A methionine sits in the middle of the site on this target, a DUF1311 domain-containing protein from an unclassified Novosphingobium, with a largely hydrophobic helical surface around it and a cluster of aspartates to one side. The structures and outcomes described here all come from computation, and none has been measured.

The target: MASALCLAASPAMAQSVTDAQANQMLADMNSSAFDFCTDSDKSKDRAPIEQYNACQTALAELAQTRRNNPGASAGQKEVYAFYEAAVEMGNTYAMLRVDEAPTARVCGNIEKQWVMANRANPNVVGPELRGAQDSTREAVRPLVKLCREKFAAPAGAIAI

The starting design, a 64-residue minibinder: MDSSSSAFLEILEVIRLVLDKYIEEVKEDGGDSDKRFKELLEEVVYYLMKPFHMHIKSIKSRLR

Folding the sequences together gives this model.
């Protein structure tokens, strides 16, 4: 199982990921937990703890996938980052639906997502994942705007 | 993802309308600011998750 994902490692130079490779990686990692975590239409009708647990499971699955591929290329790391961004948005939605989560904590998480979105490297991926990276950044931007209307921007904050 | 850019623009318009409603409610001084802000973020995130999900469904349909 894990060895099939690791067999193509090449250390000679930074490796790009084509759209086909990225799509196959996403499909291989796409579990029922990931699907539920990232589908706001399905999750809105279920208890938020169920979505939160699915998102935590998806993150644990991603962590295991990373451990099984310690030589991941730059392009493969971008695929992992996209998966994580989708899960973190689902996690944010679940947190917002739980009455006890203060908005300052939610906005702290949103600022971290903004940092991650601005670190995306489009030069090592194909056009489809590059488009998905752009969509991720544009999805997080209005959340950052809302958070900074209520809370001061953190020190060293990346511009909107 | 040109096919999803129009849907994303529509989602951004919904978010703008939600913001306008929130601002009007705060001006009336009738809302709990943290609770109302939390409800605003929840609504916005609900819509913003759709592009991610649409992308994943598209991938699954192409890899048959």
């Amino acid at each position: 199982m894990a060895s099939a994902l690791c067999l193509a490692a090449s250390p000679a130079m930074a490796q790009s990921v084509t759209d086909a490779q990225a799509n196959q990686m996403l499909a291989d990692m796409n579990s029922s937990a990931f699907d539920f975590c990232t589908d706001s239409d399905k999750s809105k009708d279920r208890a938020p703890i169920e979505q939160y647990n699915a998102c935590q499971t998806a993150l644990a699955e991603l962590a295991q996938t990373r451990r099984n591929n310690p030589g991941a290329s730059a392009g493969q790391k971008e695929v992992y980052a996209f998966y994580e961004a989708a899960v973190e948005m689902g996690n944010t939605y679940a947190m917002l639906r739980v009455d006890e989560a203060p908005t300052a904590r939610v906005c702290g998480n949103i600022e971290k997502q903004w940092v991650m979105a601005n670190r995306a490297n489009p030069n090592v991926v194909g056009p489809e994942l590059r488009g998905a990276q752009d969509s991720t950044r544009e999805a997080v931007r209005p959340l950052v705007k809302l958070c900074r209307e209520k809370f001061a921007a953190p020190a060293g904050a990346i511009a909107i | 993802m040109d096919s999803s850019s129009s849907a994303f623009l529509e989602i951004l318009e919904v978010i703008r309308l939600v913001l306008d409603k929130y601002i009007e409610e705060v001006k009336e001084d009738g809302g709990d600011s943290d609770k109302r802000f939390k409800e605003l973020l929840e609504e916005v995130v609900y819509y913003l998750m759709k592009p991610f999900h649409m992308h994943i469904k598209s991938i699954k349909s192409r890899l048959r």

The binder's second helix makes most of the contact, running from target K150 past M89 to E128. All mutations are in the binder, and each variant is made from, and compared with, the best design so far.

With D34Y/K38M/F52W, the binder is predicted to hold the target more loosely. Binder D34 gives up a salt bridge to target K150 and a hydrogen bond to T103, and methionine at 38 cannot make the lysine's hydrogen bonds to the backbone of target D99 and A101. The tryptophan keeps the phenylalanine's partners, so I suspect the polar losses, though the mutations cannot be separated.

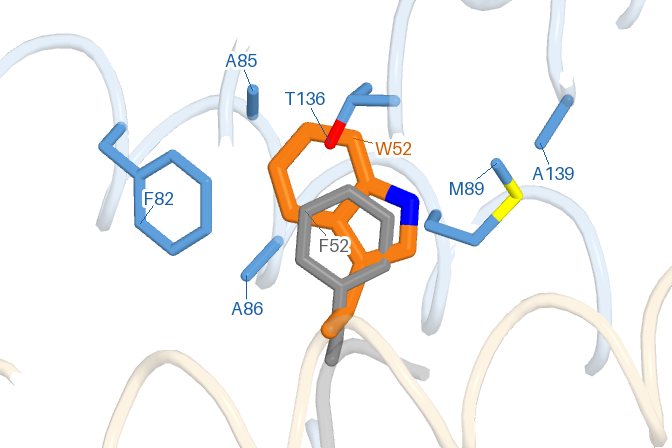
F52W beside target F82, A85, A86, M89 and T136, with the old side chain gray, the new one orange and target residues blue. The close-ups each come from a single predicted structure, whose polar contacts are dashed; the text counts only contacts that most of the models share.

D34S/K38R/V45P badly undermines the modelled interaction, and no reliable pose emerges. Binder V45 had rested against target M89, Y93, L96 and L143. A proline there would probably distort the main binding helix, although the polar contacts at 34 and 38 are also at stake.

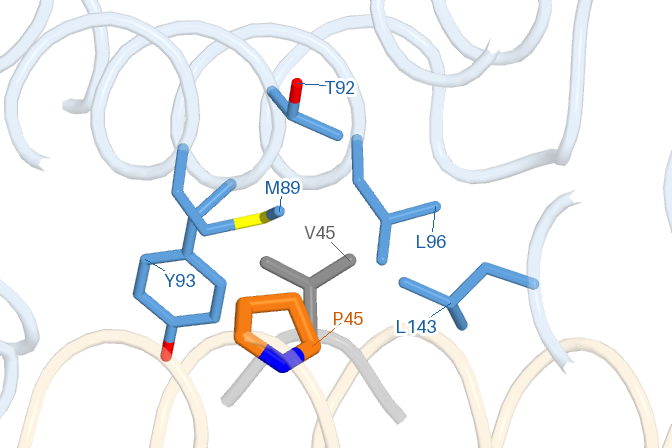
V45P with target M89, T92, Y93, L96 and L143.

L48I probably leaves the binder holding on just as tightly. Isoleucine keeps the leucine's contacts with target A139 and L143 and also reaches M89, so either aliphatic shape seems to serve.

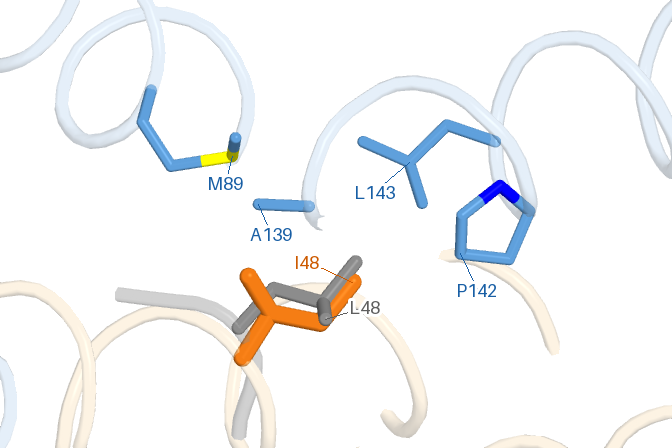
L48I with target M89, A139, P142 and L143.

Put simply, V44H/F52V/L63F makes the binder stick far less well in the prediction, with no dependable placement on the target. Histidine brings polarity to a position that faced target L143, and valine may be too short to span the pocket from target F82 to M89 as binder F52 did. Neither can be singled out, and L63F may contribute.

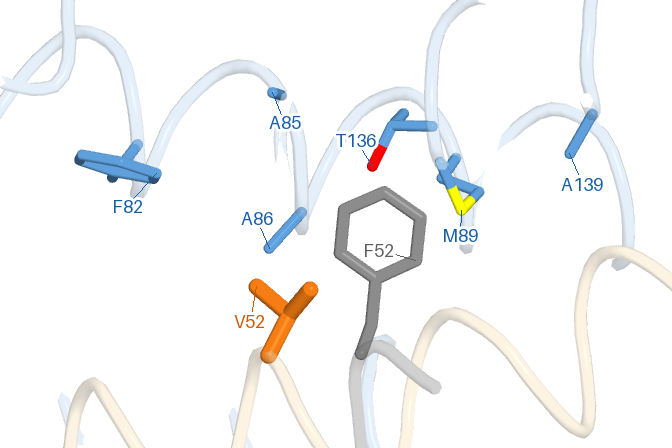
F52V with target F82, A85, A86, M89 and T136.

Predicted binding by the F37I/Y46F/M49G variant trails that of the best design so far. Isoleucine at 37 abandons target T103, C107, L146 and K150 for P102. Phenylalanine at 46 packs as the tyrosine did but loses the hydrogen bond to target D41, while glycine at 49 vacates the space against S40, G90 and Y93. Any of these losses could matter.

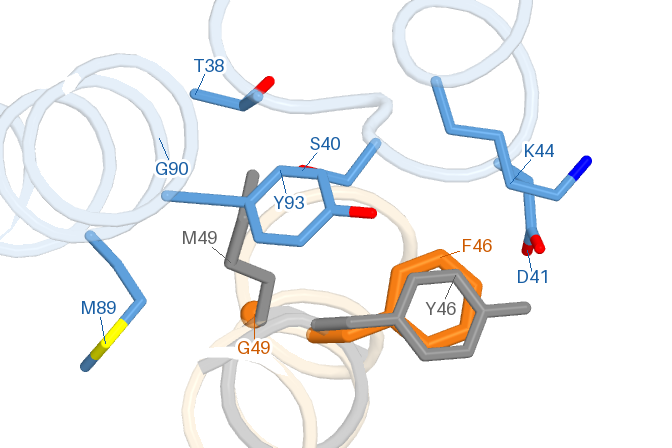
Y46F and M49G with target T38, S40, D41, K44, M89, G90 and Y93.

As for F8H, computed binding is much the same. Binder F8, on the first helix, only grazes target A139, and the histidine settles against S135 instead, an apparently minor exchange at the rim.

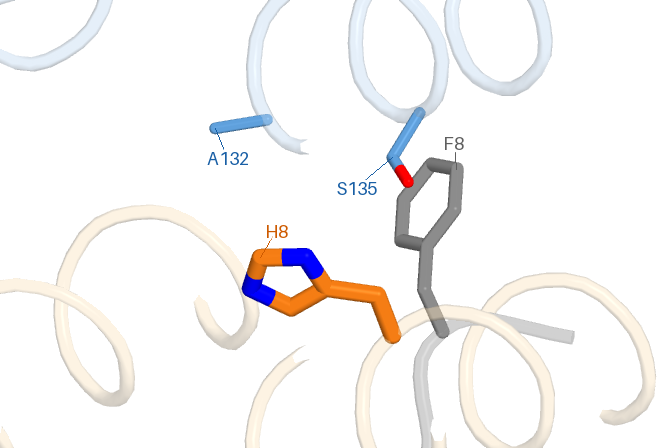
F8H near target A132 and S135, with the old binder superposed on the new pose.

F37Y/L41T/I59T weakens the predicted interaction. The tyrosine keeps target L146 and K150 but loses T103 and C107. Threonine at 41 trades target L146 for L143, and threonine at 59 scarcely reaches N23. A plausible reading is that the hydrophobic patch around target L96 and L146 is poorly served by added hydroxyls.

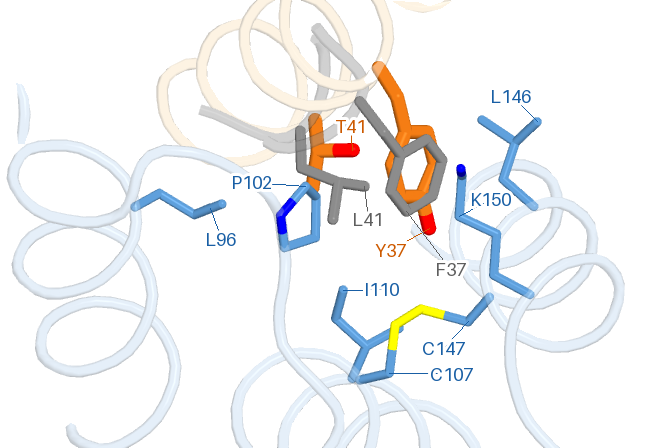
F37Y and L41T with target L96, P102, C107, L146 and K150.

M1H/V44Y/R62L probably leaves the binder less tightly bound. Binder M1 loses its contact with target E128, and R62 its salt bridge to the same residue. The tyrosine gains a hydrogen bond to the backbone of target A139, but the pose shifts, and contacts with T103 and R97 slip away. The larger ring may be levering the helix aside.

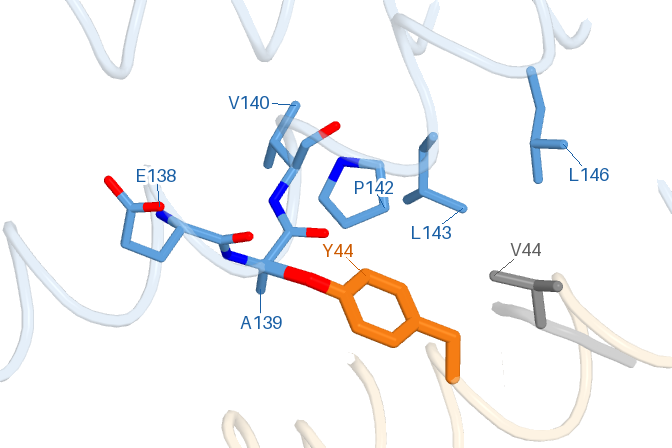
V44Y with target A139, P142, L143 and L146.

In short, F8K/E42W/L63H makes the binder stick much more weakly in the model, which finds no convincing pose. Binder E42 had lain against target Y93, L96 and R97, where its charge suits the arginine. Tryptophan may be too bulky there, but with no new contacts to inspect, that is a guess.

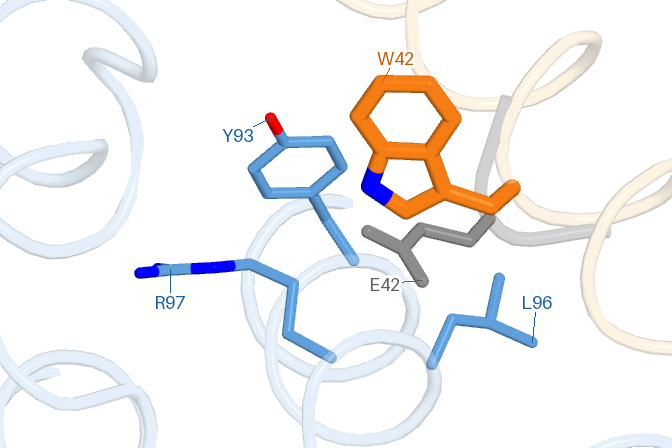
E42W with target Y93, L96 and R97.

Predicted binding by the M1L variant resembles that of the best design so far. The leucine does not keep the methionine's contact with target E128, which suggests that this terminal residue contributes little.

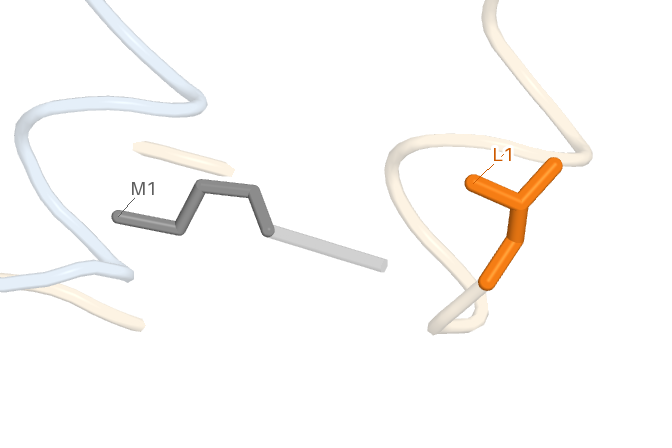
M1L, with the old binder superposed on the new pose and no target residue near enough to draw.

With F8W, the binder is expected to hold the target just as before. Tryptophan lies against target S135 and A139 and hydrogen-bonds to the serine, more than the phenylalanine managed, yet extra contact at this rim brings no clear gain.

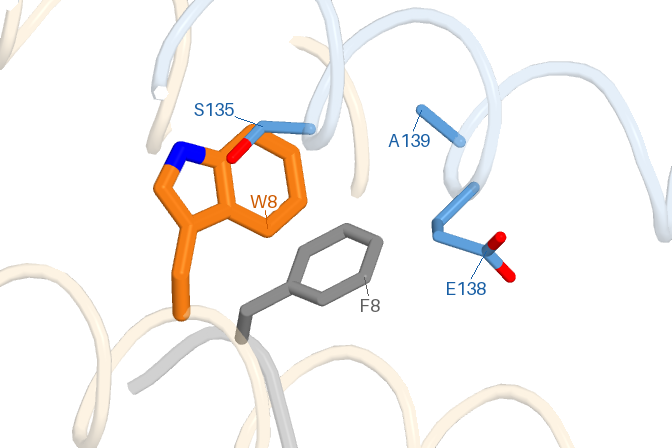
F8W with target S135, E138 and A139.

K50Q leaves the modelled interaction undisturbed. The lysine's salt bridge to target D41 gives way to a glancing contact with S40 and D41. Exposed salt bridges are often worth little because water competes for both partners, and that may apply here.

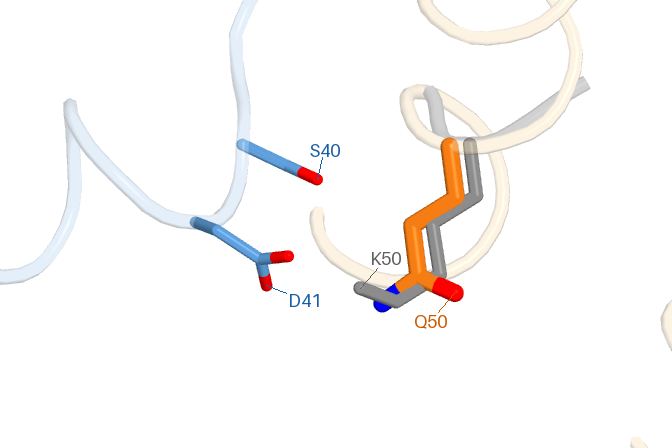
K50Q with target S40 and D41.

F8K/S33D/F52L probably leaves binding just as tight. Lysine at 8 has no lasting target contact, making it a less likely cause of the earlier F8K/E42W/L63H result, and position 33 still only brushes target K150. Leucine at 52 loses target A85, A86 and T136 but keeps F82 and M89, so an aromatic ring seems not to be essential.

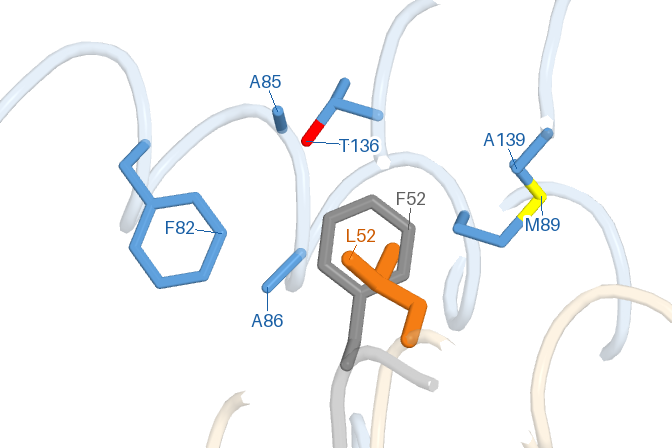
F52L with target F82, A85, A86, M89 and T136.

Put simply, F52Y makes the binder stick more tightly in the prediction. The ring keeps its place against target F82, A85, A86, M89 and T136, and the new hydroxyl hydrogen-bonds to Q113. Binder F37 and L41 also pick up contacts, while V45 and L48 lose target L143. The gain belongs to this mutation, plausibly because it finds a polar partner without sacrificing the pocket. This variant becomes the best design so far.

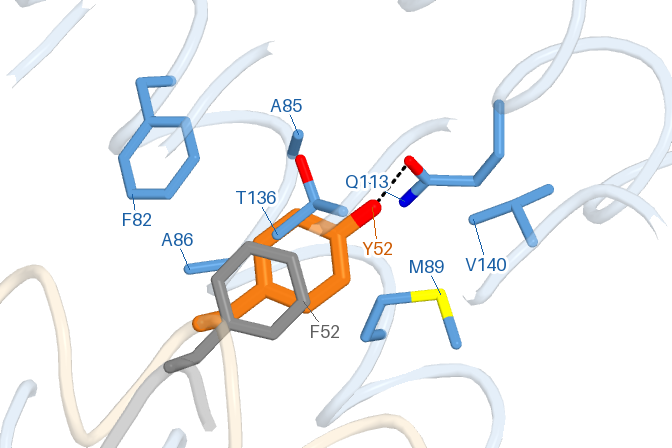
F52Y with target F82, A85, A86, M89, Q113 and T136.

Computed binding by the M49V variant matches that of the F52Y design. Valine loses target G90 and Y93 but still covers T38, S40 and M89, which appears to be enough. Methionine stays in the design.

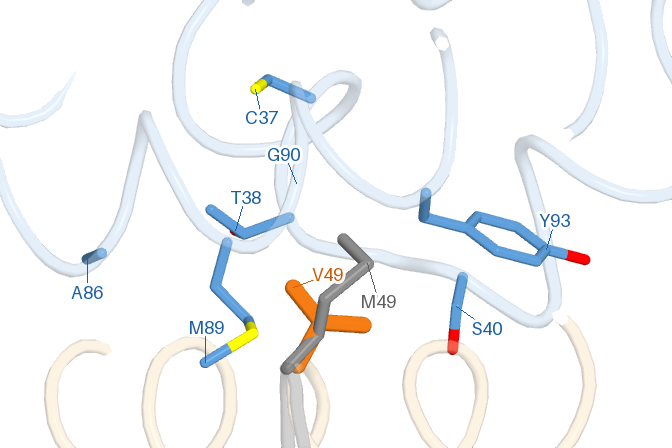
M49V with target T38, S40, M89, G90 and Y93.

With L40Y/H53R/I59A, the binder is predicted to grip the target more tightly. Binder H53 already hydrogen-bonded to target T38 and D39. Arginine, longer and reliably charged, keeps both partners, forms salt bridges with D35 and D39, and hydrogen-bonds to the D35 backbone. Alanine at 59 nestles against target N23 and L26, where the isoleucine had only skimmed Y83 and E128, while tyrosine at 40 loses the leucine's contact with L146. The arginine is the likeliest source of the gain, though it is never tested alone. All three mutations are kept.

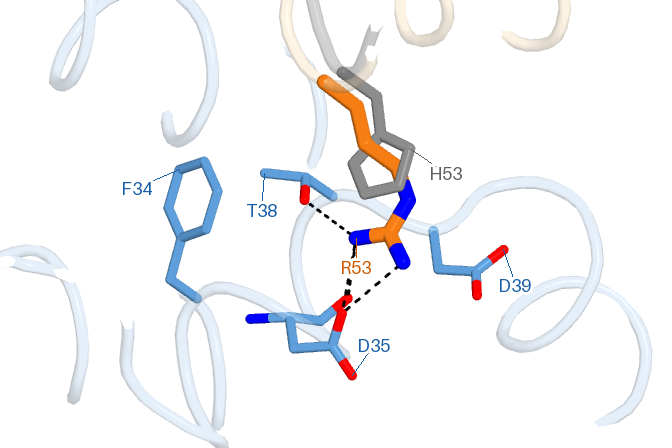
H53R with target F34, D35, T38 and D39.

The best design overall carries L40Y/F52Y/H53R/I59A and is predicted to bind far better than the start, with a confidently modelled interface.

Its sequence: MDSSSSAFLEILEVIRLVLDKYIEEVKEDGGDSDKRFKEYLEEVVYYLMKPYRMHIKSAKSRLR

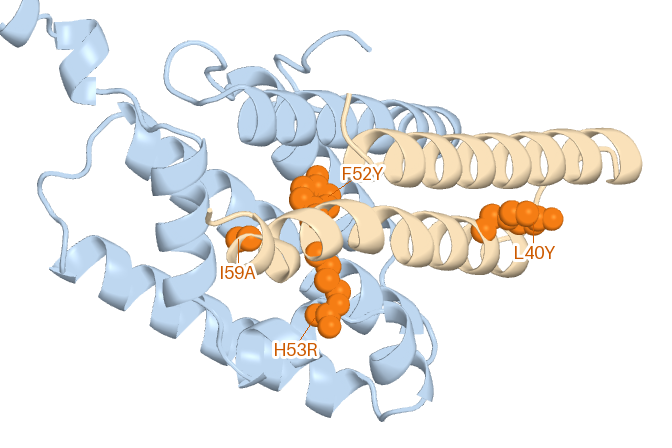
The final complex, with the target pale blue, the binder pale orange and the side chains that differ from the start as orange spheres.

The predictions favor an unbroken helix with a hydrophobic face: binder F37 against target C107 and L146, and aliphatic residues at 41, 44, 45, 48 and 49 over target L96, L143, Y93 and M89. Position 52 does best with tyrosine, although its hydrogen bond to target Q113 is absent from the final model, so that explanation remains tentative. Around this core, the favored design places R53 at target D35 and D39, Y46 at target D41, D34 at target K150, K38 at the backbone near target L96, and R62 at target E128, with a small residue at 59. Binder positions 1, 8 and 50 tolerate the changes tried alone.

The things to avoid are inferred from combined mutations: proline or glycine in the binding helix, polar replacements at 37 and 41, large side chains at 42 and 44, one as short as valine at 52, and stripping the charges from 34 and 38 together.